# Substitutions in a minibinder against a DUF4357 protein

The target is a DUF4357 domain-containing protein from Bacilli: MGTLGHKVFENLTEVKTQIEKPETSYNEDKLLLYLKRKSRKSGITIEATCKQTNEGFVVLKGSHIETIDSESIPSGIKDIRKKSQVDVNGILQEDVLFRSPSYAAAFVVGGHANGLTEWKAENGKTLKEIEHIHESTE

The starting binder has 69 residues: SDEDEFSEEDFDLEGIYYDIYRIIRRMRDALIARAGGEEAERIDRIYRRILRIMYRIYREIRRALKKAQ

A model of the two together, with the target as the first chain:
Amino acid sequence: MGTLGHKVFENLTEVKTQIEKPETSYNEDKLLLYLKRKSRKSGITIEATCKQTNEGFVVLKGSHIETIDSESIPSGIKDIRKKSQVDVNGILQEDVLFRSPSYAAAFVVGGHANGLTEWKAENGKTLKEIEHIHESTE
Amino acid sequence: SDEDEFSEEDFDLEGIYYDIYRIIRRMRDALIARAGGEEAERIDRIYRRILRIMYRIYREIRRALKKAQ
């Protein structure tokens, strides 16, 4: 009777039950991430915000989204950009959820992007540094 | 550098890594919420170490897939 997976998920289920309280995860409020970069194609500065949540990386409405697709844009990214609610000025009108930070970054910049280095917390640390705080200071 | 490029296959692999990361993060948060200060820090150090190992595994799988292609 499939027991090994159930024991691992017991803790996850208990956490979900406690989530019914209006509670955030331990670090959720500290995981606002910012992407800022100058577009060579449009000449504007792209500024976006995403939130790392228990469901993924949410690019927040109000973010600047690059309006010009790169020539090499992956088709999946291109399709999502076409479906998203972005106004004529490149402002995202609704939050969009992504499984990974690179997907979120690629959505914003309209091409290939490494989300681990593009997304930065308010203190300037990259997402990579936040997740791997250890190569440097002891 | 070359890990900055994002192929279609890399979407799925990075997505899987972050699916696992979110599970591990929820486990850490649940345990820390029940622990005292010193024990909470110890739990957090263990989970950061696990995440570093998981990231390295993800990177090595990506690298292996590049060699196979």

The binder's first helix and the loop before it lie along the target, beside Arg99 and Ser100, the helix beginning at Pro101, loops around Asn54, Ser75 and His112, and a helix bearing Glu131. All structures and binding outcomes here are computed, and experiments might disagree with them.

## Candidate 1

Problem: Do Glu8Thr and Arg22Thr, both in the first helix, gain or lose predicted affinity relative to the starting design?

Solution: They lose affinity, and no reliable binding position emerges. Glu8 had hydrogen-bonded to the backbone of target Ser75, while Arg22 lay against target Asn54 to Gly56 and bonded to the Arg99 backbone. Threonine is probably too short for either role.

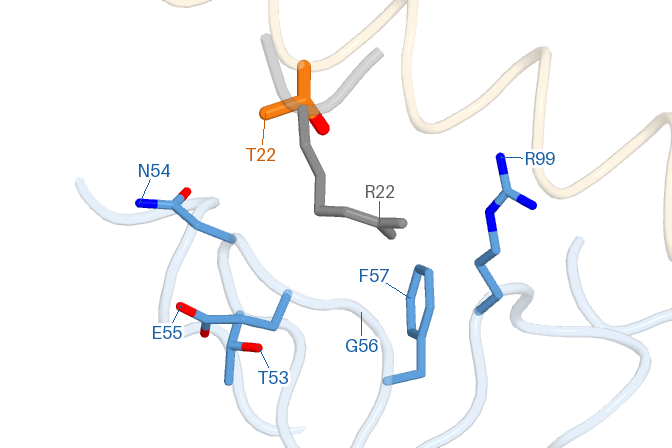
Arg22Thr beside target Asn54 to Gly56 and Arg99, with the old side chain gray, the new one orange and target residues blue. Dashes in these pictures mark polar contacts in a single prediction; the text follows the consensus of the predictions, so the two can differ.

## Candidate 2

Problem: With Tyr17His and Tyr18Asn in the first helix, is the binder predicted to retain less affinity?

Solution: Yes, it retains less, and its placement becomes uncertain. Tyr17 had no consistent contact, but Tyr18 rested on target Phe57, Ser100 and Pro101 and hydrogen-bonded to Glu131. Losing that broad ring is the likelier cause.

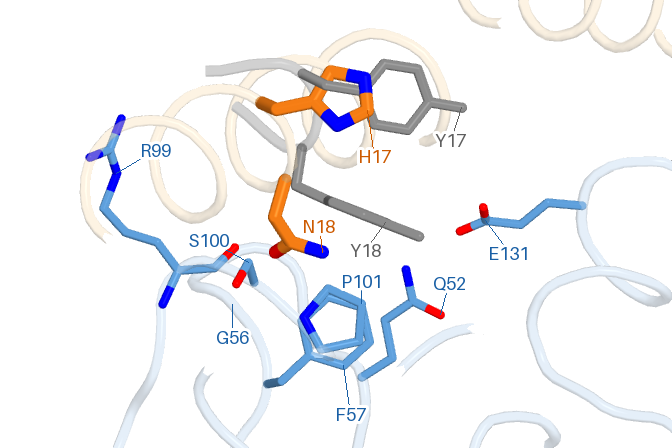
Tyr18Asn and Tyr17His, overlaid on the earlier pose, near target Phe57, Pro101 and Glu131.

## Candidate 3

Problem: Do Asp4Glu in the loop and Phe11His and Asp29Ser in the first helix improve predicted binding, or are they a liability?

Solution: Neither; together they are neutral. His11 keeps a ring against target Tyr103 and exchanges Ile77 for Ser102. Positions 4 and 29 give up target Asn114 and a faint contact with Tyr26, apparently cheaply.

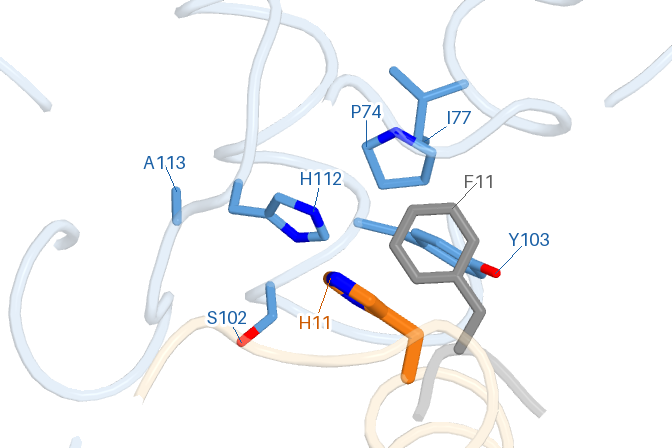
Phe11His among target Ile77, Ser102 and Tyr103.

## Candidate 4

Problem: Do Asp19Lys in the first helix and Arg48Met in the second give better predicted affinity?

Solution: No, poorer affinity, with no dependable pose. Asp19 formed a salt bridge with target Arg99, which lysine would be expected to repel. Arg48 only grazed target His134, so the charge reversal is the stronger suspect.

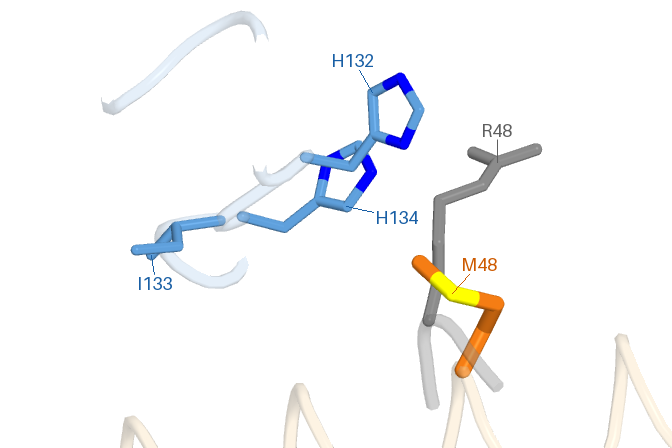
Arg48Met near target His132, Ile133 and His134.

## Candidate 5

Problem: Does the candidate with Glu5Tyr in the loop and Tyr21Lys in the first helix gain or lose predicted affinity?

Solution: It gains affinity and becomes the best design so far. Glu5 had no lasting partner, whereas Tyr5 lies against target His112. Lys21 turns simple packing on target Glu131 into a salt bridge. Either could help.

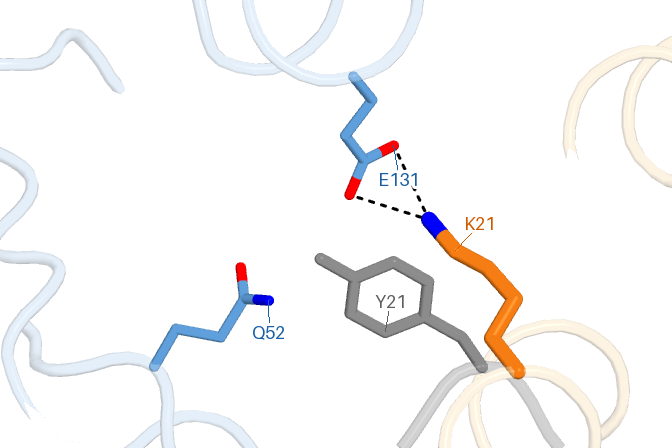
Tyr21Lys with target Gln52 and Glu131.

## Candidate 6

Problem: With Tyr5Gln and Asp12Gln, is less predicted affinity retained than in the best design so far?

Solution: No, about the same, and neither is kept. Gln5 only brushes target His112, and Gln12, in the first helix, loses a hydrogen bond to target Tyr103. Binder Arg25 gains one to target Asn54. This hints that Lys21 mattered more than Tyr5 in the previous gain.

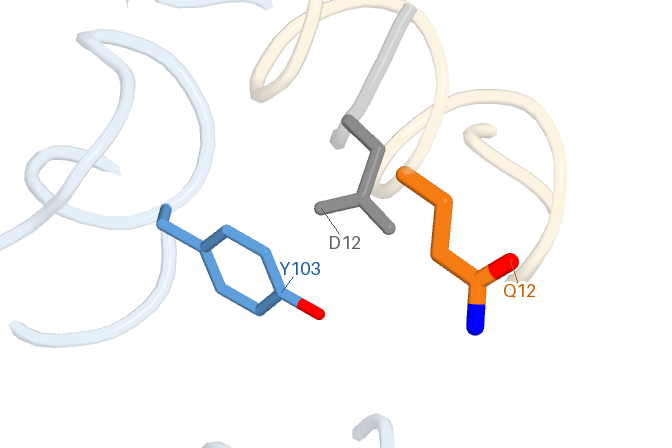
Asp12Gln beside target Tyr103.

## Candidate 7

Problem: Does combining Tyr18Gly with the second-helix substitutions Arg48His and Tyr55Leu improve predicted binding, or is it a liability?

Solution: It is a large liability, leaving no credible pose. Arg48 and Tyr55 made little or no contact. Glycine removes the ring covering target Phe57 and Pro101 and can destabilize a helix, so suspicion again falls on position 18.

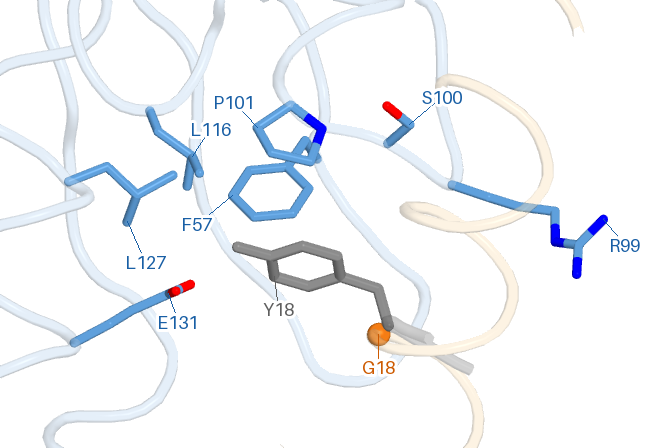
Tyr18Gly facing target Phe57, Pro101 and Glu131.

## Candidate 8

Problem: Do Glu14Ile, Arg25Lys and Arg28Gln, all in the first helix, give better predicted affinity?

Solution: No, poorer affinity, and the binder shifts. Glu14 hydrogen-bonded to target Ser100 and Ser102, including the Ser102 backbone at the start of a helix. Isoleucine's side chain cannot do this. Lys25 also loses the salt bridge to target Glu28, and Gln28 a marginal contact there, so the cost may be shared.

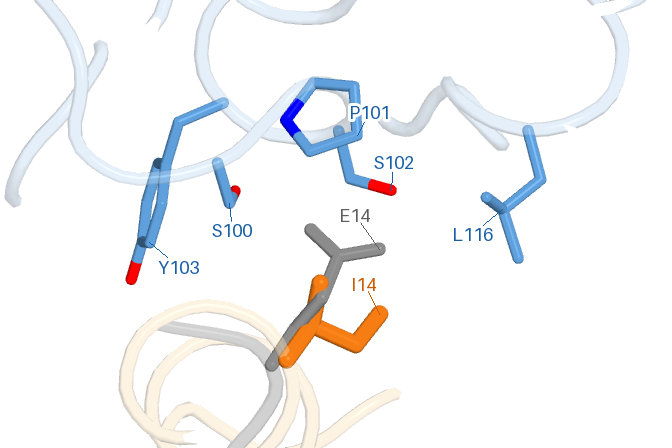
Glu14Ile beside target Ser100, Pro101 and Ser102.

## Candidate 9

Problem: Do Tyr5Ile, Glu8Ser and Glu14Arg together gain or lose predicted affinity?

Solution: They lose a great deal, and the pose is unresolved. The original residues engaged target His112, Pro74 and Ser75, and Ser100 to Ser102, respectively. Serine may fall short, while arginine, a bulky hydrogen-bond donor, seems ill suited to a backbone site that wants an acceptor.

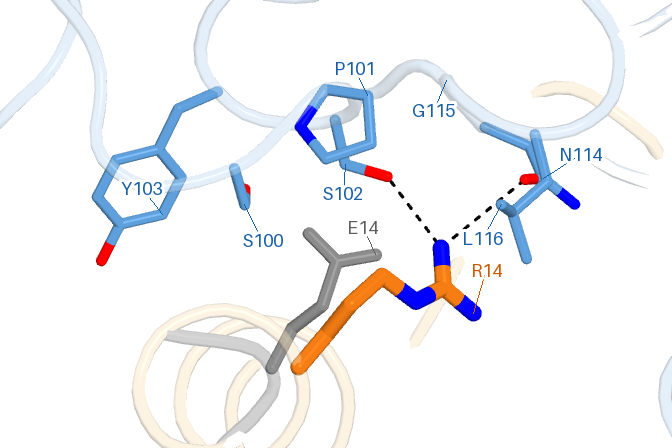
Glu14Arg near target Ser100, Pro101 and Ser102.

## Candidate 10

Problem: With Phe11Tyr, Asp12Glu and Gly15Ala in the first helix, is the binder predicted to retain less affinity?

Solution: No, it holds far more, and all three are carried forward. In a shifted pose, Tyr11 still packs on target Tyr103 and adds hydrogen bonds to His112 and the Ala113 backbone. The longer Glu12 keeps its bond to target Tyr103 and forms a salt bridge with Arg99. Ala15 nestles against both, where glycine scarcely made contact. Their separate contributions are unknown.

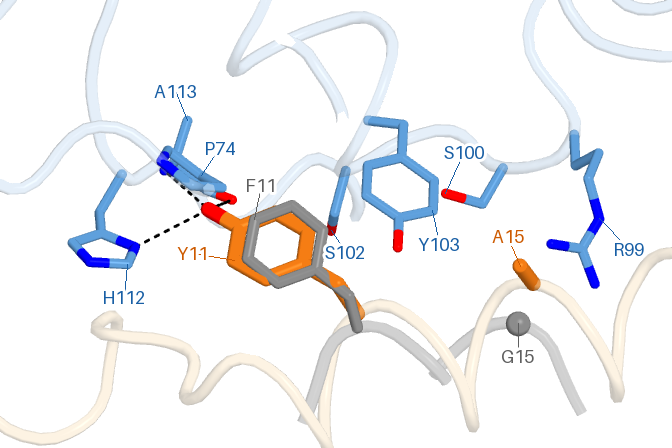
Phe11Tyr and Gly15Ala with target Arg99, Tyr103, His112 and Ala113.

## Candidate 11

Problem: Do Asp4Asn, Arg25Asn and Tyr55Trp improve predicted binding, or are they a liability?

Solution: Neither; they are neutral and are not kept. Positions 4 and 25 lose only faint contacts. The larger Trp55 reaches target Leu116 and Ile133, but the binder shifts and its Arg22 stops packing on target Arg99, possibly offsetting any benefit.

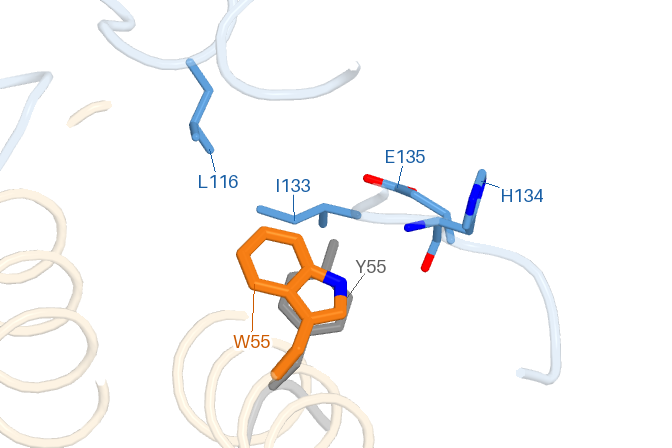
Tyr55Trp near target Leu116, Ile133 and Glu135.

## Candidate 12

Problem: Do Glu14Gln, Arg25His and Arg34Ala, all in the first helix, give better predicted affinity?

Solution: No, about equal affinity, so the best design so far stands. Although the pose moves, Gln14 preserves the hydrogen bonds to target Ser102, suggesting that an acceptor matters here more than a charge. Positions 25 and 34 had little or no contact to lose.

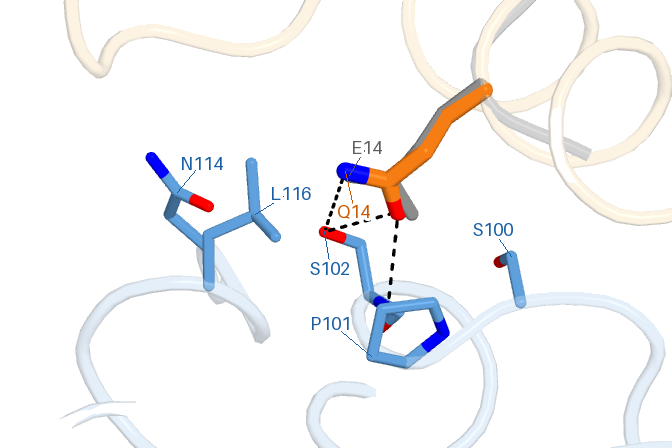
Glu14Gln near target Ser100 to Ser102, with the old binder overlaid on the new pose.

## Candidate 13

Problem: Does pairing Phe6Leu in the loop with Glu14Gln gain or lose predicted affinity?

Solution: It gains affinity, and both are carried forward. Leu6 leaves target Ser102 but keeps its Asn114 packing and backbone bond to His112. Gln14 again bonds to target Ser102. As the pose shifts, binder Asp4, Arg28 and Tyr55 gain contacts with target Asn114, Glu28 and His132, respectively, while Tyr11 loses its His112 bond. The smaller leucine may let the binder settle better, though it is never tested alone.

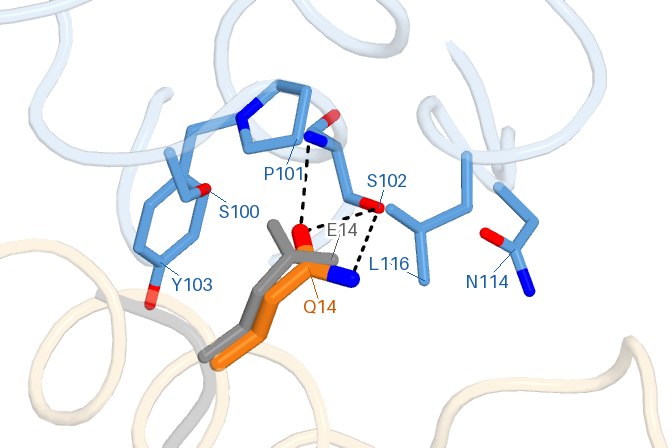
Glu14Gln with target Ser100, Pro101 and Ser102.

## Candidate 14

Problem: With Asp4Phe and Ala15Leu, is less predicted affinity retained than in the best design so far?

Solution: Yes, far less. Phe4 packs on target Asn114 but loses the backbone hydrogen bond. Leu15 contacts target Arg99 and Ser100, leaving Tyr103. The binder moves and its Glu8 lets go of target Pro74 and Ser75, suggesting that leucine overfills a tight space.

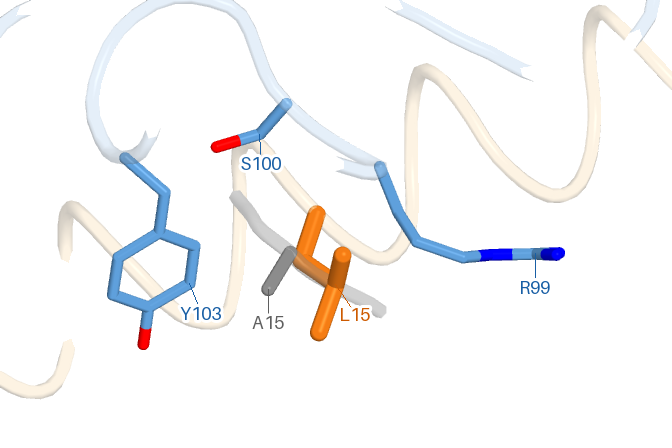
Ala15Leu against target Arg99, Ser100 and Tyr103.

## Candidate 15

Problem: Do Asp4Asn and Tyr55Trp improve predicted binding in this background, or are they a liability?

Solution: Neither; they are again neutral and are dropped. Asn4 loses the backbone bond to target Asn114. Trp55 trades target His132 for packing on Leu116, Glu131 and Glu135, plus a hydrogen bond to Glu135. Binder Arg59 approaches the like-charged target Lys128, so gains and costs may cancel.

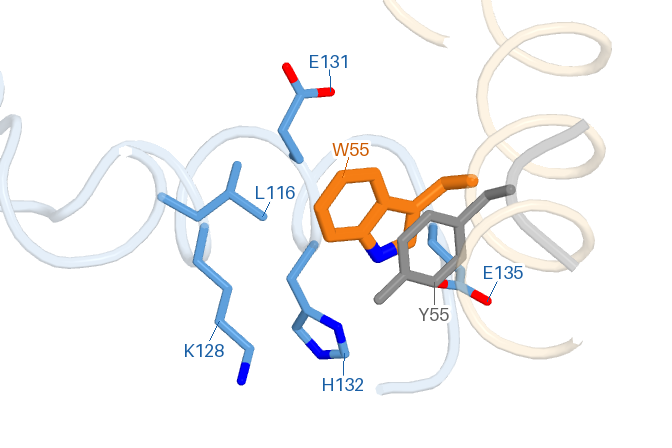
Tyr55Trp among target Leu116, Glu131, His132 and Glu135.

## Candidate 16

Problem: Do Glu8Gly in the first helix and Asp44Gln in the second give better predicted affinity?

Solution: No, poorer affinity, despite some new bonds elsewhere. Glycine gives up the packing on target Pro74 and the hydrogen bonds to Ser75. Asp44 only skimmed target Tyr26, so position 8 probably explains the loss.

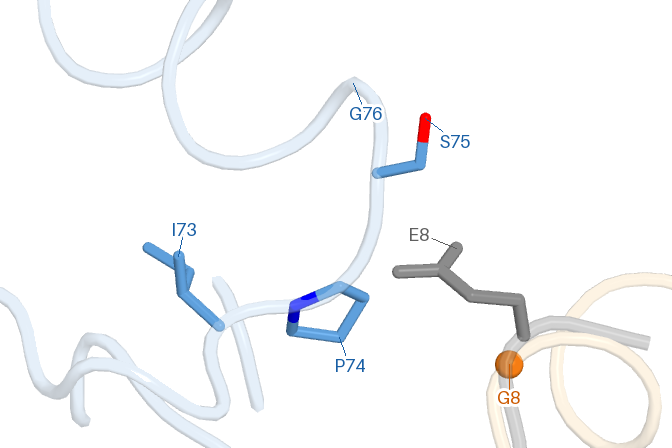
Glu8Gly beside target Pro74, Ser75 and Gly76.

## Candidate 17

Problem: Do Arg25Asn in the first helix and Glu39Gln in the second gain or lose predicted affinity?

Solution: Neither gain nor loss. Position 39 has no regular partner before or after. Binder positions 25 and 28 both lose their salt bridges to target Glu28, while a like-charge approach between binder Asp29 and target Asp29 disappears. These peripheral charges may cancel or simply count for little.

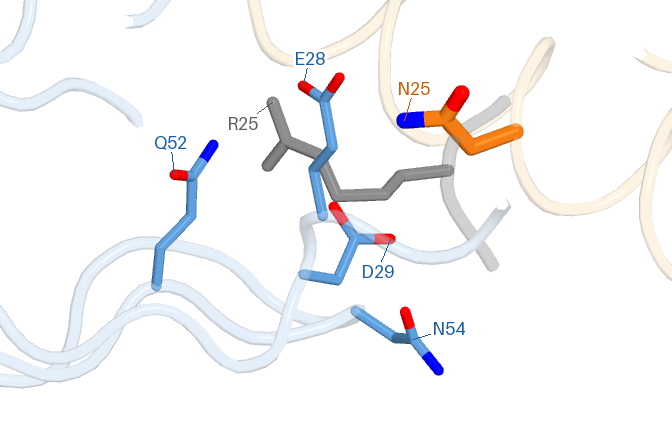
Arg25Asn near target Glu28, Asp29 and Asn54.

## What this target wants

Candidate 13 is the best overall, predicted to bind far better than the start. It carries Glu5Tyr, Phe6Leu, Phe11Tyr, Asp12Glu, Glu14Gln, Gly15Ala and Tyr21Lys.

Its sequence is: SDEDYLSEEDYELQAIYYDIKRIIRRMRDALIARAGGEEAERIDRIYRRILRIMYRIYREIRRALKKAQ

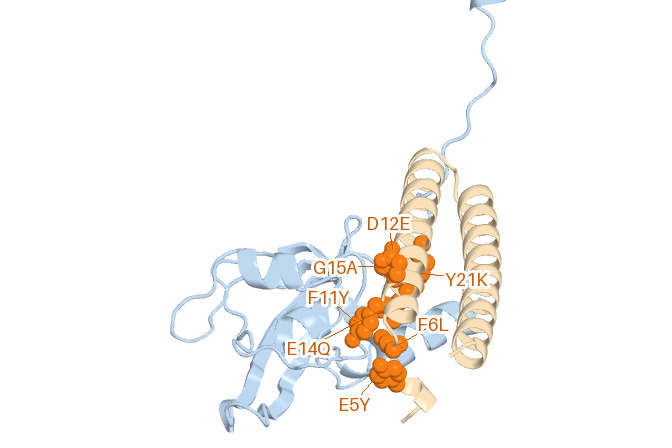
The final complex, with the target pale blue, the binder pale orange and side chains that differ from the start as orange spheres.

Substitutions came in groups, so individual preferences are inferences. The predictions favor an interface carried by the binder's first helix. It has tyrosine at 11, between target Tyr103 and His112, and at 18, over Phe57 and Pro101. Position 14 suits glutamine or glutamate, accepting a hydrogen bond from target Ser102, and position 15 suits a small alanine.

Acids at 12 and 19 complement target Arg99, and lysine at 21 complements Glu131. Long polar side chains, Glu8 and Arg22, reach the target's Ser75 and Asn54 loops. Leucine suits loop position 6, while 25 and 55 appear tolerant.

The predictions disfavor shortening 8, 18 or 22, placing isoleucine or arginine at 14, adding bulk at 15, and putting a positive charge at 19.